Nanobody substitutions against a FadR family transcriptional regulator

The site on this FadR family transcriptional regulator from Actinomycetes posed a problem of mixed chemistry. Its largely helical surface set arginines and acidic residues around a patch of small and nonpolar side chains, so a binder had to cover that patch while accommodating charges of both signs. All structures and binding effects described here were predicted by computation, and none was measured experimentally.

Target sequence: MSALPKYRETQLKLRAYIAEHGLRAGDQLPPEAELAEVFGVGRLSLREAIKGLETVGVVRTRHGGGTYVEPFSFAPILENLPYAFQVEGRDLLNLLELRAALEEGLIARASEWIRRRDVEELRGIATAMGAEGCTPDEHAALDRRFHRRLYEPLDNPLVSQVIDLFWEMFNRLHRATVAQPSTPAELARMHLDIVDAVAAQSGEVEAMCRHFENIRTRL

Starting nanobody sequence: QVQLQESGGGLVQPGGSLRLSCAASGFTISDYSMYWVRQAPEKGLEWVSTILGYSGETYYKDSVKGRFTVSRDNAKNTLYLQMNSLKPEDAAQYYCATNAGQSFPFSYRGQGTQVTVSS

A model of the two together, with the target as the first chain:
């Protein structure tokens, strides 16, 4: 069993401290000096451990020196994945299948909460994709906005963050390797079919399945 | 009956400004997404900007971001496009458009207004 670096060992102690004392999101940790004494470590090692936990979103230091337990969020994961995922990757299809499973599973529930306002905003985004001269970057931005907007009625910020996470991962791993690019009209139709099904409160799961099948055939 | 009428086009020097208007009748513009599109000679119809129904959130073609601003006046049922720092490549016939609830993209558009940019 290899020895952990001192800062990693200290991180484990700090996480155990949080759990053992029942600290929740928003609770303040004791001062660094006290924690260093409790853990039997130097203050530099403790500070490095706290910085490491802050990077992954377990704690946050405030202006003025207090350290607080953070609520769960995917945002720190997104900030720390900029380059890591390309290492093993021809997994564009695998990421697509994971995204498809998520969105096909969510659409029926989201549709139950979608109102006329939501439908009209989704239609606006999808229609913009269909105009001639929409560039790949413009389309990517509109596509991201469409899929995020679609699930906003669920009022679950973690769903929104997971959708953004998969979209960012897909975008970072996807290069210019689309075998057959869609026309603007085809892109708009792919998204408007979802809007039409949601507006009708019928067939939305099938429309989402067809959406991802269309993407598969072009990769 | 849905009707859209554009105005405010004209001749302007590079770097100049114009404000286009689109008077709408037969529907309430705040209930539907509205679009500005343009057509230059030898080009298809090109999307310029969108203002979403209800929220009023706006989107722009990258080449016009920071220079163009879409807005609406709901009391006048009128859509606007403020165009600043105009370039020769912005010269085109400009149309406002909407779906007005139809699923076909740009189901309704007006007659257009011409923008010419020359020294």
């Amino acid at each position: 069993m290899s020895a952990l670096p001192k800062y990693r060992e200290t991180q484990l102690k700090l996480r155990a401290y949080i759990a053992e004392h029942g600290l929740r999101a928003g609770d303040q940790l004791p001062p660094e000096a006290e924690l260093a004494e409790v853990f039997g470590v130097g203050r530099l090692s403790l500070r490095e451990a706290i910085k490491g936990l802050e990077t992954v979103g377990v704690v946050r230091t405030r202006h003025g020196g207090g350290t607080y337990v953070e609520p769960f969020s995917f945002a720190p994961i997104l900030e720390n994945l900029p380059y890591a995922f390309q290492v093993e990757g021809r997994d564009l299809l695998n990421l697509l299948e994971l995204r498809a499973a998520l969105e096909e599973g969510l659409i029926a529930r989201a549709s139950e909460w979608i109102r006329r306002r939501d439908v009209e905003e989704l239609r606006g985004i999808a229609t913009a994709m269909g105009a001639e001269g929409c560039t790949p970057d413009e389309h990517a931005a509109l596509d991201r906005r469409f899929h995020r907007r679609l699930y906003e009625p669920l009022d679950n910020p973690l769903v929104s963050q997971v959708i953004d996470l998969f979209w960012e991962m897909f975008n970072r791993l996807h290069r210019a390797t689309v075998a057959q690019p869609s026309t603007p009209a085809e892109l708009a139709r792919m998204h408007l079919d979802i809007v039409d099904a949601v507006a009708a409160q019928s067939g939305e799961v099938e429309a989402m399945c067809r959406h991802f099948e269309n993407i598969r055939t072009r990769l | 009956q849905v009707q859209l009428q554009e105005s405010g086009g004209g001749l302007v020097q590079p770097g100049g400004s114009l404000r286009l208007s689109c008077a709408a009748s037969g529907f309430t513009i705040s209930d539907y997404s509205m679009y500005w599109v343009r057509q230059a000679p030898e080009k298809g119809l090109e999307w310029v900007s969108t203002i979403l129904g209800y929220s009023g959130e706006t989107y722009y073609k990258d080449s016009v971001k920071g220079r163009f601003t879409v807005s609406r006046d709901n009391a006048k049922n009128t859509l606007y496009l403020q165009m600043n720092s105009l370039k020769p490549e912005d010269a085109a016939q400009y149309y406002c458009a909407t779906n007005a609830g139809q699923s076909f993209p740009f189901s309704y558009r007006g007659q257009g207004t011409q923008v010419t940019v020359s020294s």

Residues are numbered sequentially along each chain, without an antibody numbering scheme. Initially, the nanobody's first two binding loops, CDR1 and CDR2, lay along the target helix spanning R116 to A128, with CDR2 also reaching target L142 and R145. CDR3 met target R123, T127, A131 and L192, and the framework engaged target E132 and E138, among others. Each mutant was made from and compared with the baseline, the best design up to that point. Substitutions always refer to the nanobody.

1. Y54N/S103T was far inferior to the starting design by the score. In CDR2, Y54 had hydrogen-bonded to target R116 and rested against R117 and E120, while S103 in CDR3 only grazed the target. Asparagine offers much less packing surface than tyrosine, and threonine adds a branch near the backbone. Either could have mattered, but the mutant could not be placed reliably on the target.

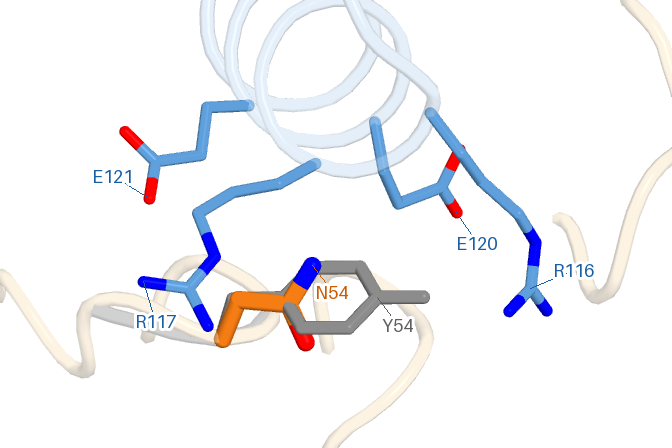
Y54N overlaid on the baseline pose, with the old side chain in gray, the new one in orange and target R116, R117, E120 and E121 in blue. Throughout, dashed lines are the polar contacts of just the one model drawn; the text follows the consensus of the predictions, so the two can differ.

2. Y32L/S55G was superior by the score and became the baseline. L32 in CDR1 kept little of the tyrosine's contact with target E120, and G55 in CDR2 gave up both hydrogen bonds to target E121. Binder Y54 also lost its bond to target R116. In exchange, binder S33 gained two hydrogen bonds to target E120, and the backbone of binder G101 bonded to target R123. The smaller residues may have let the loops settle differently, though neither was tested alone.

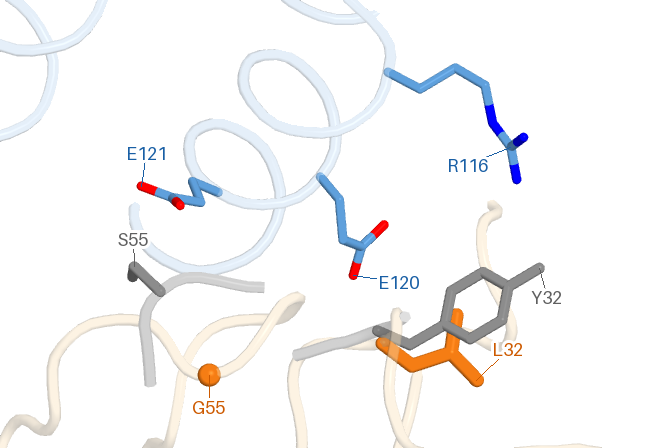
Y32L/S55G beside target R116, E120 and E121.

3. E57S/S103D proved far inferior by the score and gave no dependable binding geometry. Serine removed the charge with which E57 in CDR2 had formed a salt bridge to target R145. Binder S103 had by now been hydrogen-bonding to target R123, R189 and D196, and an aspartate there would plausibly repel D196 despite the nearby arginines.

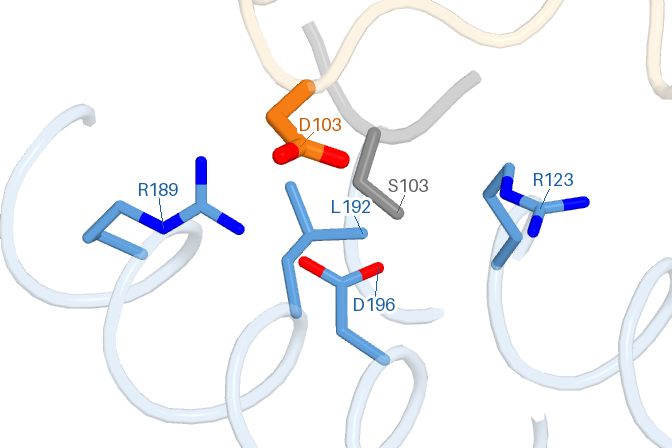
S103D overlaid on the baseline pose among target R123, R189, L192 and D196.

4. By the score, Y54F/Q102S was greatly inferior. F54 retained the tyrosine's packing against target R116, R117 and E120, whereas S102 in CDR3 lost a backbone hydrogen bond to target R123. Binder G101 and S103 also lost their bonds to that arginine, and S103 stopped packing against target L192. A disturbed CDR3 was therefore a plausible cause, apparently outweighing a new salt bridge between binder D31 and target R116.

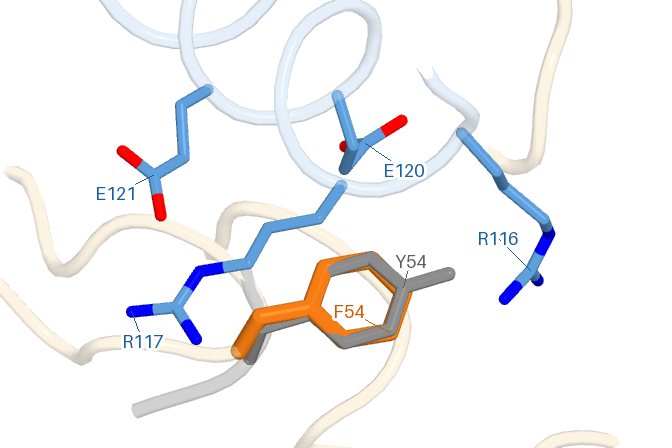
Y54F with target R116, R117, E120 and E121.

5. L32Y/F104V scored as superior, and both substitutions were carried forward. The restored Y32 lay against target E120 and hydrogen-bonded to R116, and binder Y54 regained its own bond to that arginine. Binder S33, G101 and S103 each lost a hydrogen bond. Position 104 in CDR3 made no persistent target contact before or after, so the tyrosine offered the more visible explanation, although an indirect effect of valine remained possible.

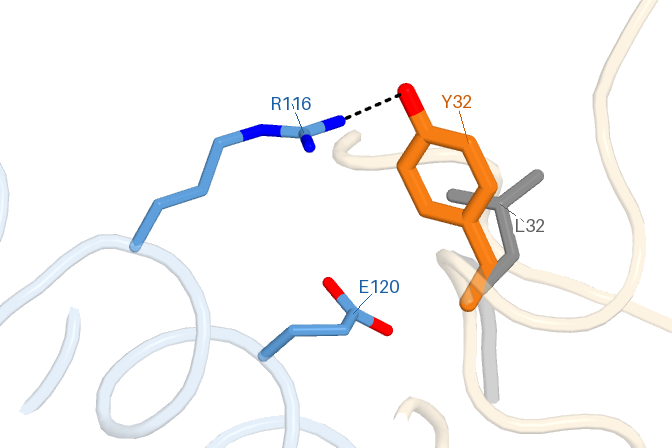
L32Y next to target R116 and E120.

6. With L52Y/F106L, the design was far inferior by the score, and its placement became uncertain. L52 in CDR2 had fitted against target E121, G124 and I125, while F106 in CDR3 covered target T127 and A131. Glycine leaves a shallow hollow on a helix, and tyrosine may have been too large for the one at G124. Leucine at 106, meanwhile, lacked the broad face of the ring it replaced.

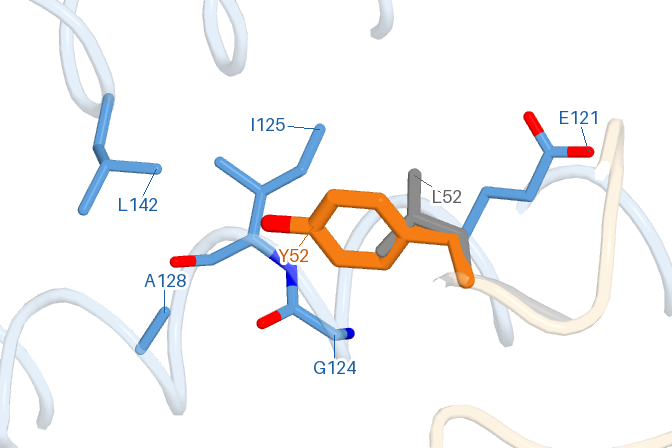
L52Y laid onto the baseline pose near target E121, G124, I125, A128 and L142.

7. L52V/G53H was also far inferior by the score, with no trustworthy model of the complex. Valine is shorter than leucine and may not have reached target G124 and I125. Its CDR2 neighbor G53 had only brushed target E121, but histidine there could have crowded the helix or restricted the loop's backbone.

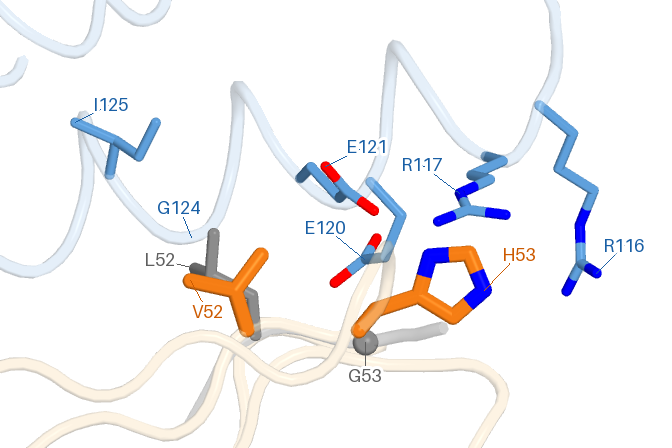
L52V/G53H on the baseline pose, facing target residues including E120, E121, G124 and I125.

8. The score placed S33N/S103D far below the baseline. S33 in CDR1 had hydrogen-bonded to the backbone of target E120, and binder S103 to target D196. No reliable new contacts could be assigned. Asparagine may have been too long for such a close approach to the helix, and aspartate replaced a hydrogen-bond donor with a charge likely to repel D196.

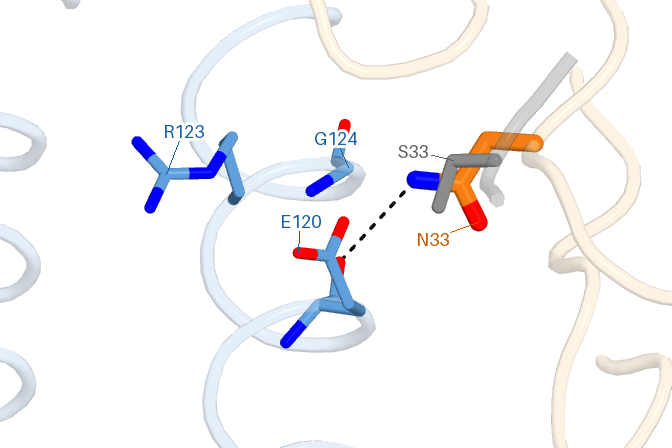
S33N near target E120, R123 and G124.

9. Y54S/Q102S was inferior by a wide margin on the score, and its binding mode was unresolved. Serine at 54 kept a hydroxyl but lacked the ring that had carried it to target R116 and covered R117 and E120. Binder Q102 had made only glancing contact with target R123 in this baseline. Still, Q102S had now appeared in two poor mutants, so the missing ring could not take all the blame.

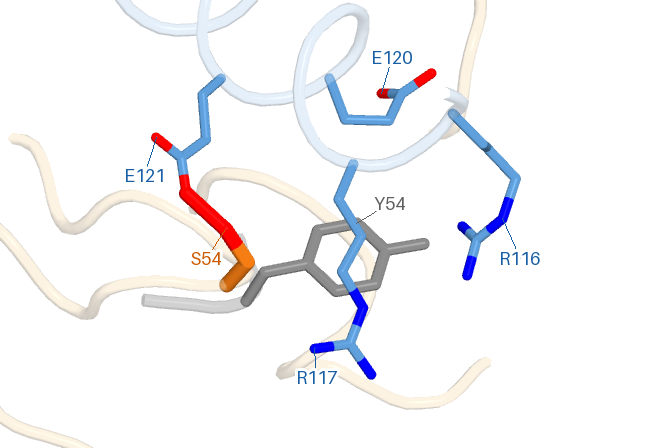
Y54S alongside target R116, R117, E120 and E121.

10. Y35E/L52N came out far inferior by the score. Y35 in CDR1 had lain over target G124 and T127, next to the patch covered by binder L52. Burying a carboxylate and an amide costs favorable interactions with water, and this surface offered few polar partners in return. That explanation remained an inference, since the mutant had no convincing docked position.

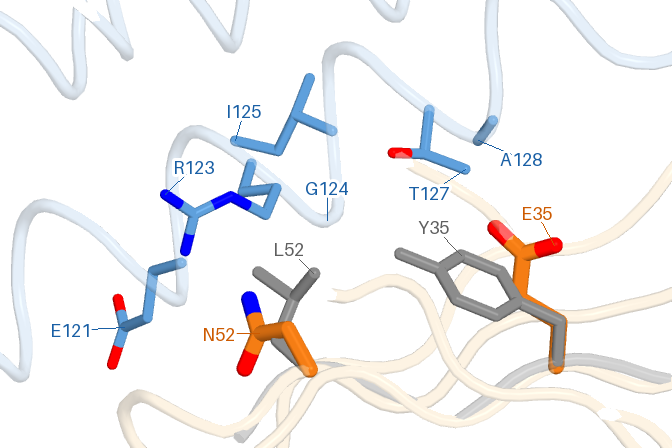
Y35E/L52N overlaid on the baseline pose near target E121, G124, I125 and T127.

11. For P105E/F106H, the result was far inferior by the score, and the complex was poorly defined. In CDR3, P105 had leaned on target L192, and F106 on target T127 and A131. Both replacements were more polar and probably suited these largely nonpolar contacts less well.

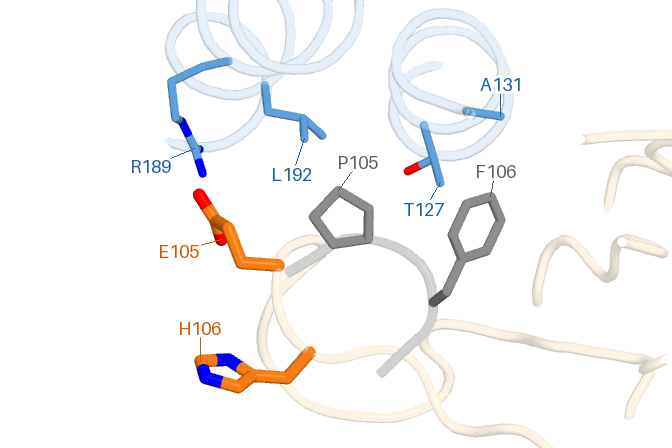
P105E/F106H on the baseline pose with target T127, A131, R189 and L192.

12. Y35H/Y59H was superior by the score and became the new baseline. H35 preserved the packing against target G124 and T127, and binder N99 gained packing against T127. In CDR2, H59 stayed against target R145 but lost the tyrosine's hydrogen bond to it, along with contacts to target I125 and L142. Smaller rings may have eased the fit, but the contacts alone did not explain the improvement or show which histidine was responsible.

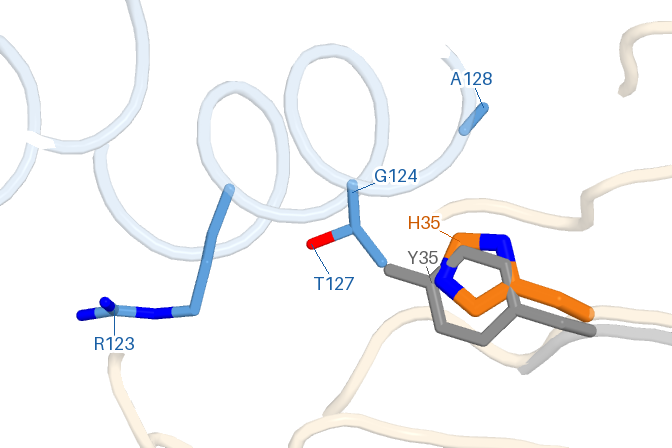
Y35H facing target R123, G124, T127 and A128.

13. S33K/G55A scored as far inferior and could not be positioned with confidence. Lysine put a long, charged chain where the small S33 had bonded to the backbone of target E120, probably crowding the helix. Binder G55 had only skimmed target R117 and E121, yet even an added methyl group can limit the turns available to a loop.

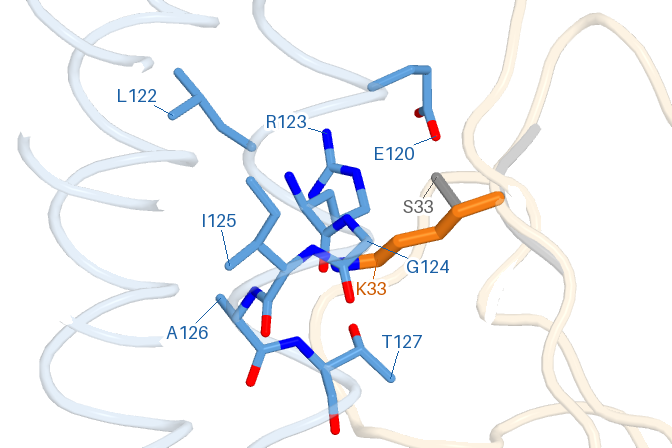
S33K laid onto the baseline pose near target E120, R123, G124 and T127.

14. Y54W/P105L was about level by the score, so the baseline was retained. W54 kept contact with target R117 but not E120. L105 left target L192 for T127, G130, A185 and A188, while binder S103 took up packing against L192 and bonded to target R123. Binder H59 also reached target L142. An aromatic residue at 54 and a nonpolar one at 105 seemed tolerable together, although a gain at one could have masked a loss at the other.

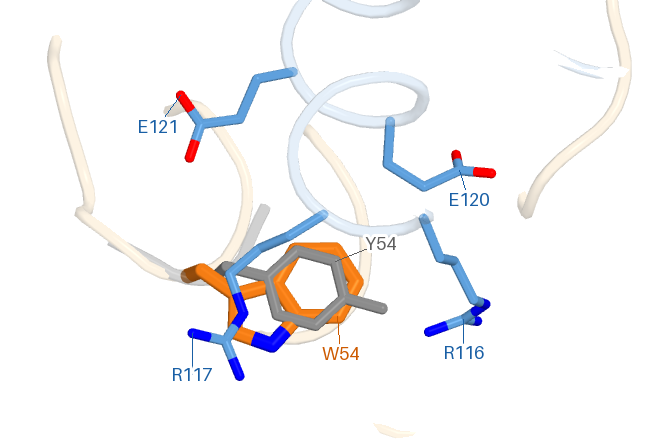
Y54W beside target R116, R117, E120 and E121.

15. By the score, Y54S/S103G was inferior. S54 touched and hydrogen-bonded to target R117 but no longer covered E120. G103 made a backbone bond to target R189 in place of the serine's bond to D196. The new hydrogen bonds apparently did not make up for the lost interactions.

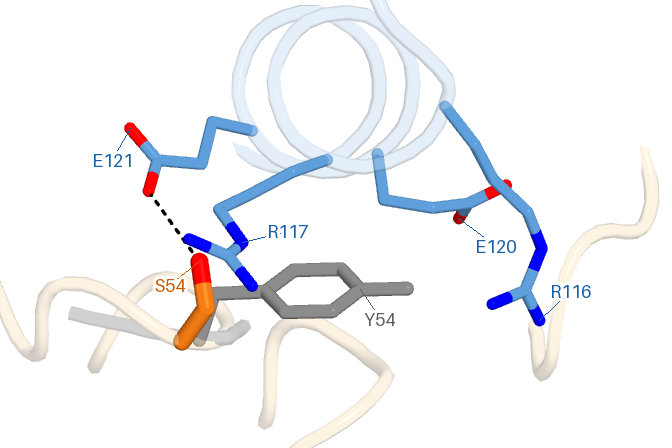
Y54S with target R116, R117, E120 and E121.

16. T50I/F106V was greatly inferior by the score. I50 in CDR2 pressed against target G124, which threonine had scarcely reached, but V106 lost target A131 and kept only marginal contact with T127. Binder H35 lost its packing on target G124, and binder N99 on target R123. The backbone bond to target E132 passed from binder L45 to W47, and new packing appeared against target E138 and L142. These shifts suggested a poorer seat on the central helix, to which either substitution could have contributed.

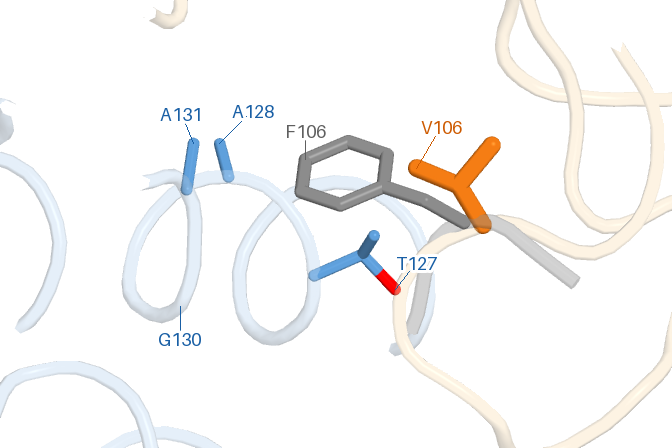
F106V near target T127, A128, G130 and A131.

17. Y54I/N99S ranked as inferior by the score. I54 held on to target R117 but lost E120. N99 in CDR3 had lain against target R123 and T127 and hydrogen-bonded to the latter, whereas serine hardly reached T127. Because the mutant carrying W54 had lost the same E120 contact without a net penalty, the shortened side chain at 99 was a reasonable, though unproven, cause.

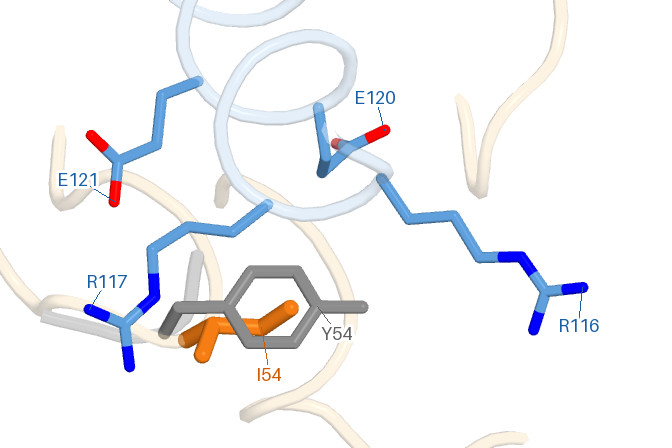
Y54I next to target R116, R117, E120 and E121.

18. G55L/E57D was far inferior by the score. D57 preserved the salt bridge to target R145, and L55, like glycine, had only slight contact with target R117 and E121. Elsewhere, binder Y54 lost its packing against target E120, and framework D62 came near the similarly charged target D137. Leucine may have strained the CDR2 turn, or the shorter acid may have pulled the binder out of position, but these modest contact changes did not fully explain so large a drop.

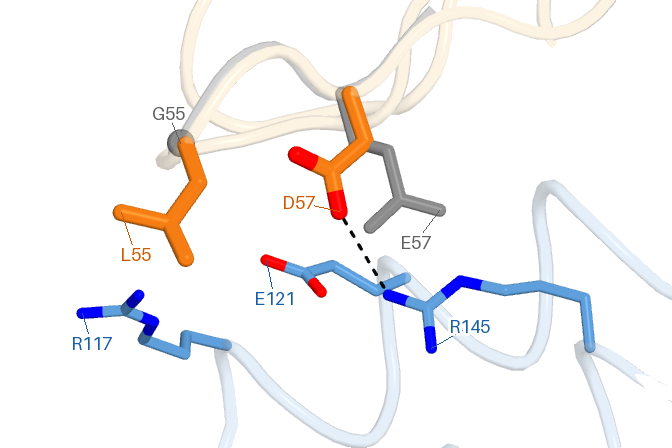
G55L/E57D with target R117, E121 and R145.

The best design overall was mutant 12, which differed from the start by Y35H/S55G/Y59H/F104V. It was far superior to the start by the score, and its interface was predicted with confidence.

Final nanobody sequence: QVQLQESGGGLVQPGGSLRLSCAASGFTISDYSMHWVRQAPEKGLEWVSTILGYGGETHYKDSVKGRFTVSRDNAKNTLYLQMNSLKPEDAAQYYCATNAGQSVPFSYRGQGTQVTVSS

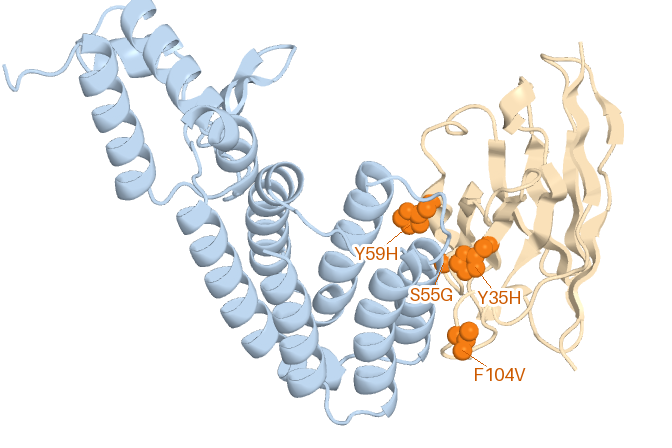
The whole final complex, with the target in pale blue, the binder in pale orange and the side chains that differ from the start as orange spheres.

The predictions favored a binder that fitted closely over target G124, I125, T127 and A131, using leucine at 52, phenylalanine at 106 and a ring at 35, histidine in the best design. Around this core, they favored short polar side chains with specific partners: binder S33 with the backbone of target E120, binder N99 with target T127, and binder S103 with target D196. Binder E57 and K61 supplied complementary charges to target R145 and E138, respectively. In the framework, L45 bonded to the backbone of target E132, and W47 covered target A128 and L142.

At the edges, the preferred design had aromatic residues at 32 and 54 against target E120 and R117, glycine at 55, histidine at 59 against target R145, and a nonpolar residue at 105. The predictions disfavored mutants that resized 52 or 106, made either more polar, enlarged 33, 53 or 55, shortened 57, 99 or 102, removed the ring at 54, or placed an acid at 35, 103 or 105. Because every mutant carried two substitutions, these preferences for individual positions remained inferences from paired changes.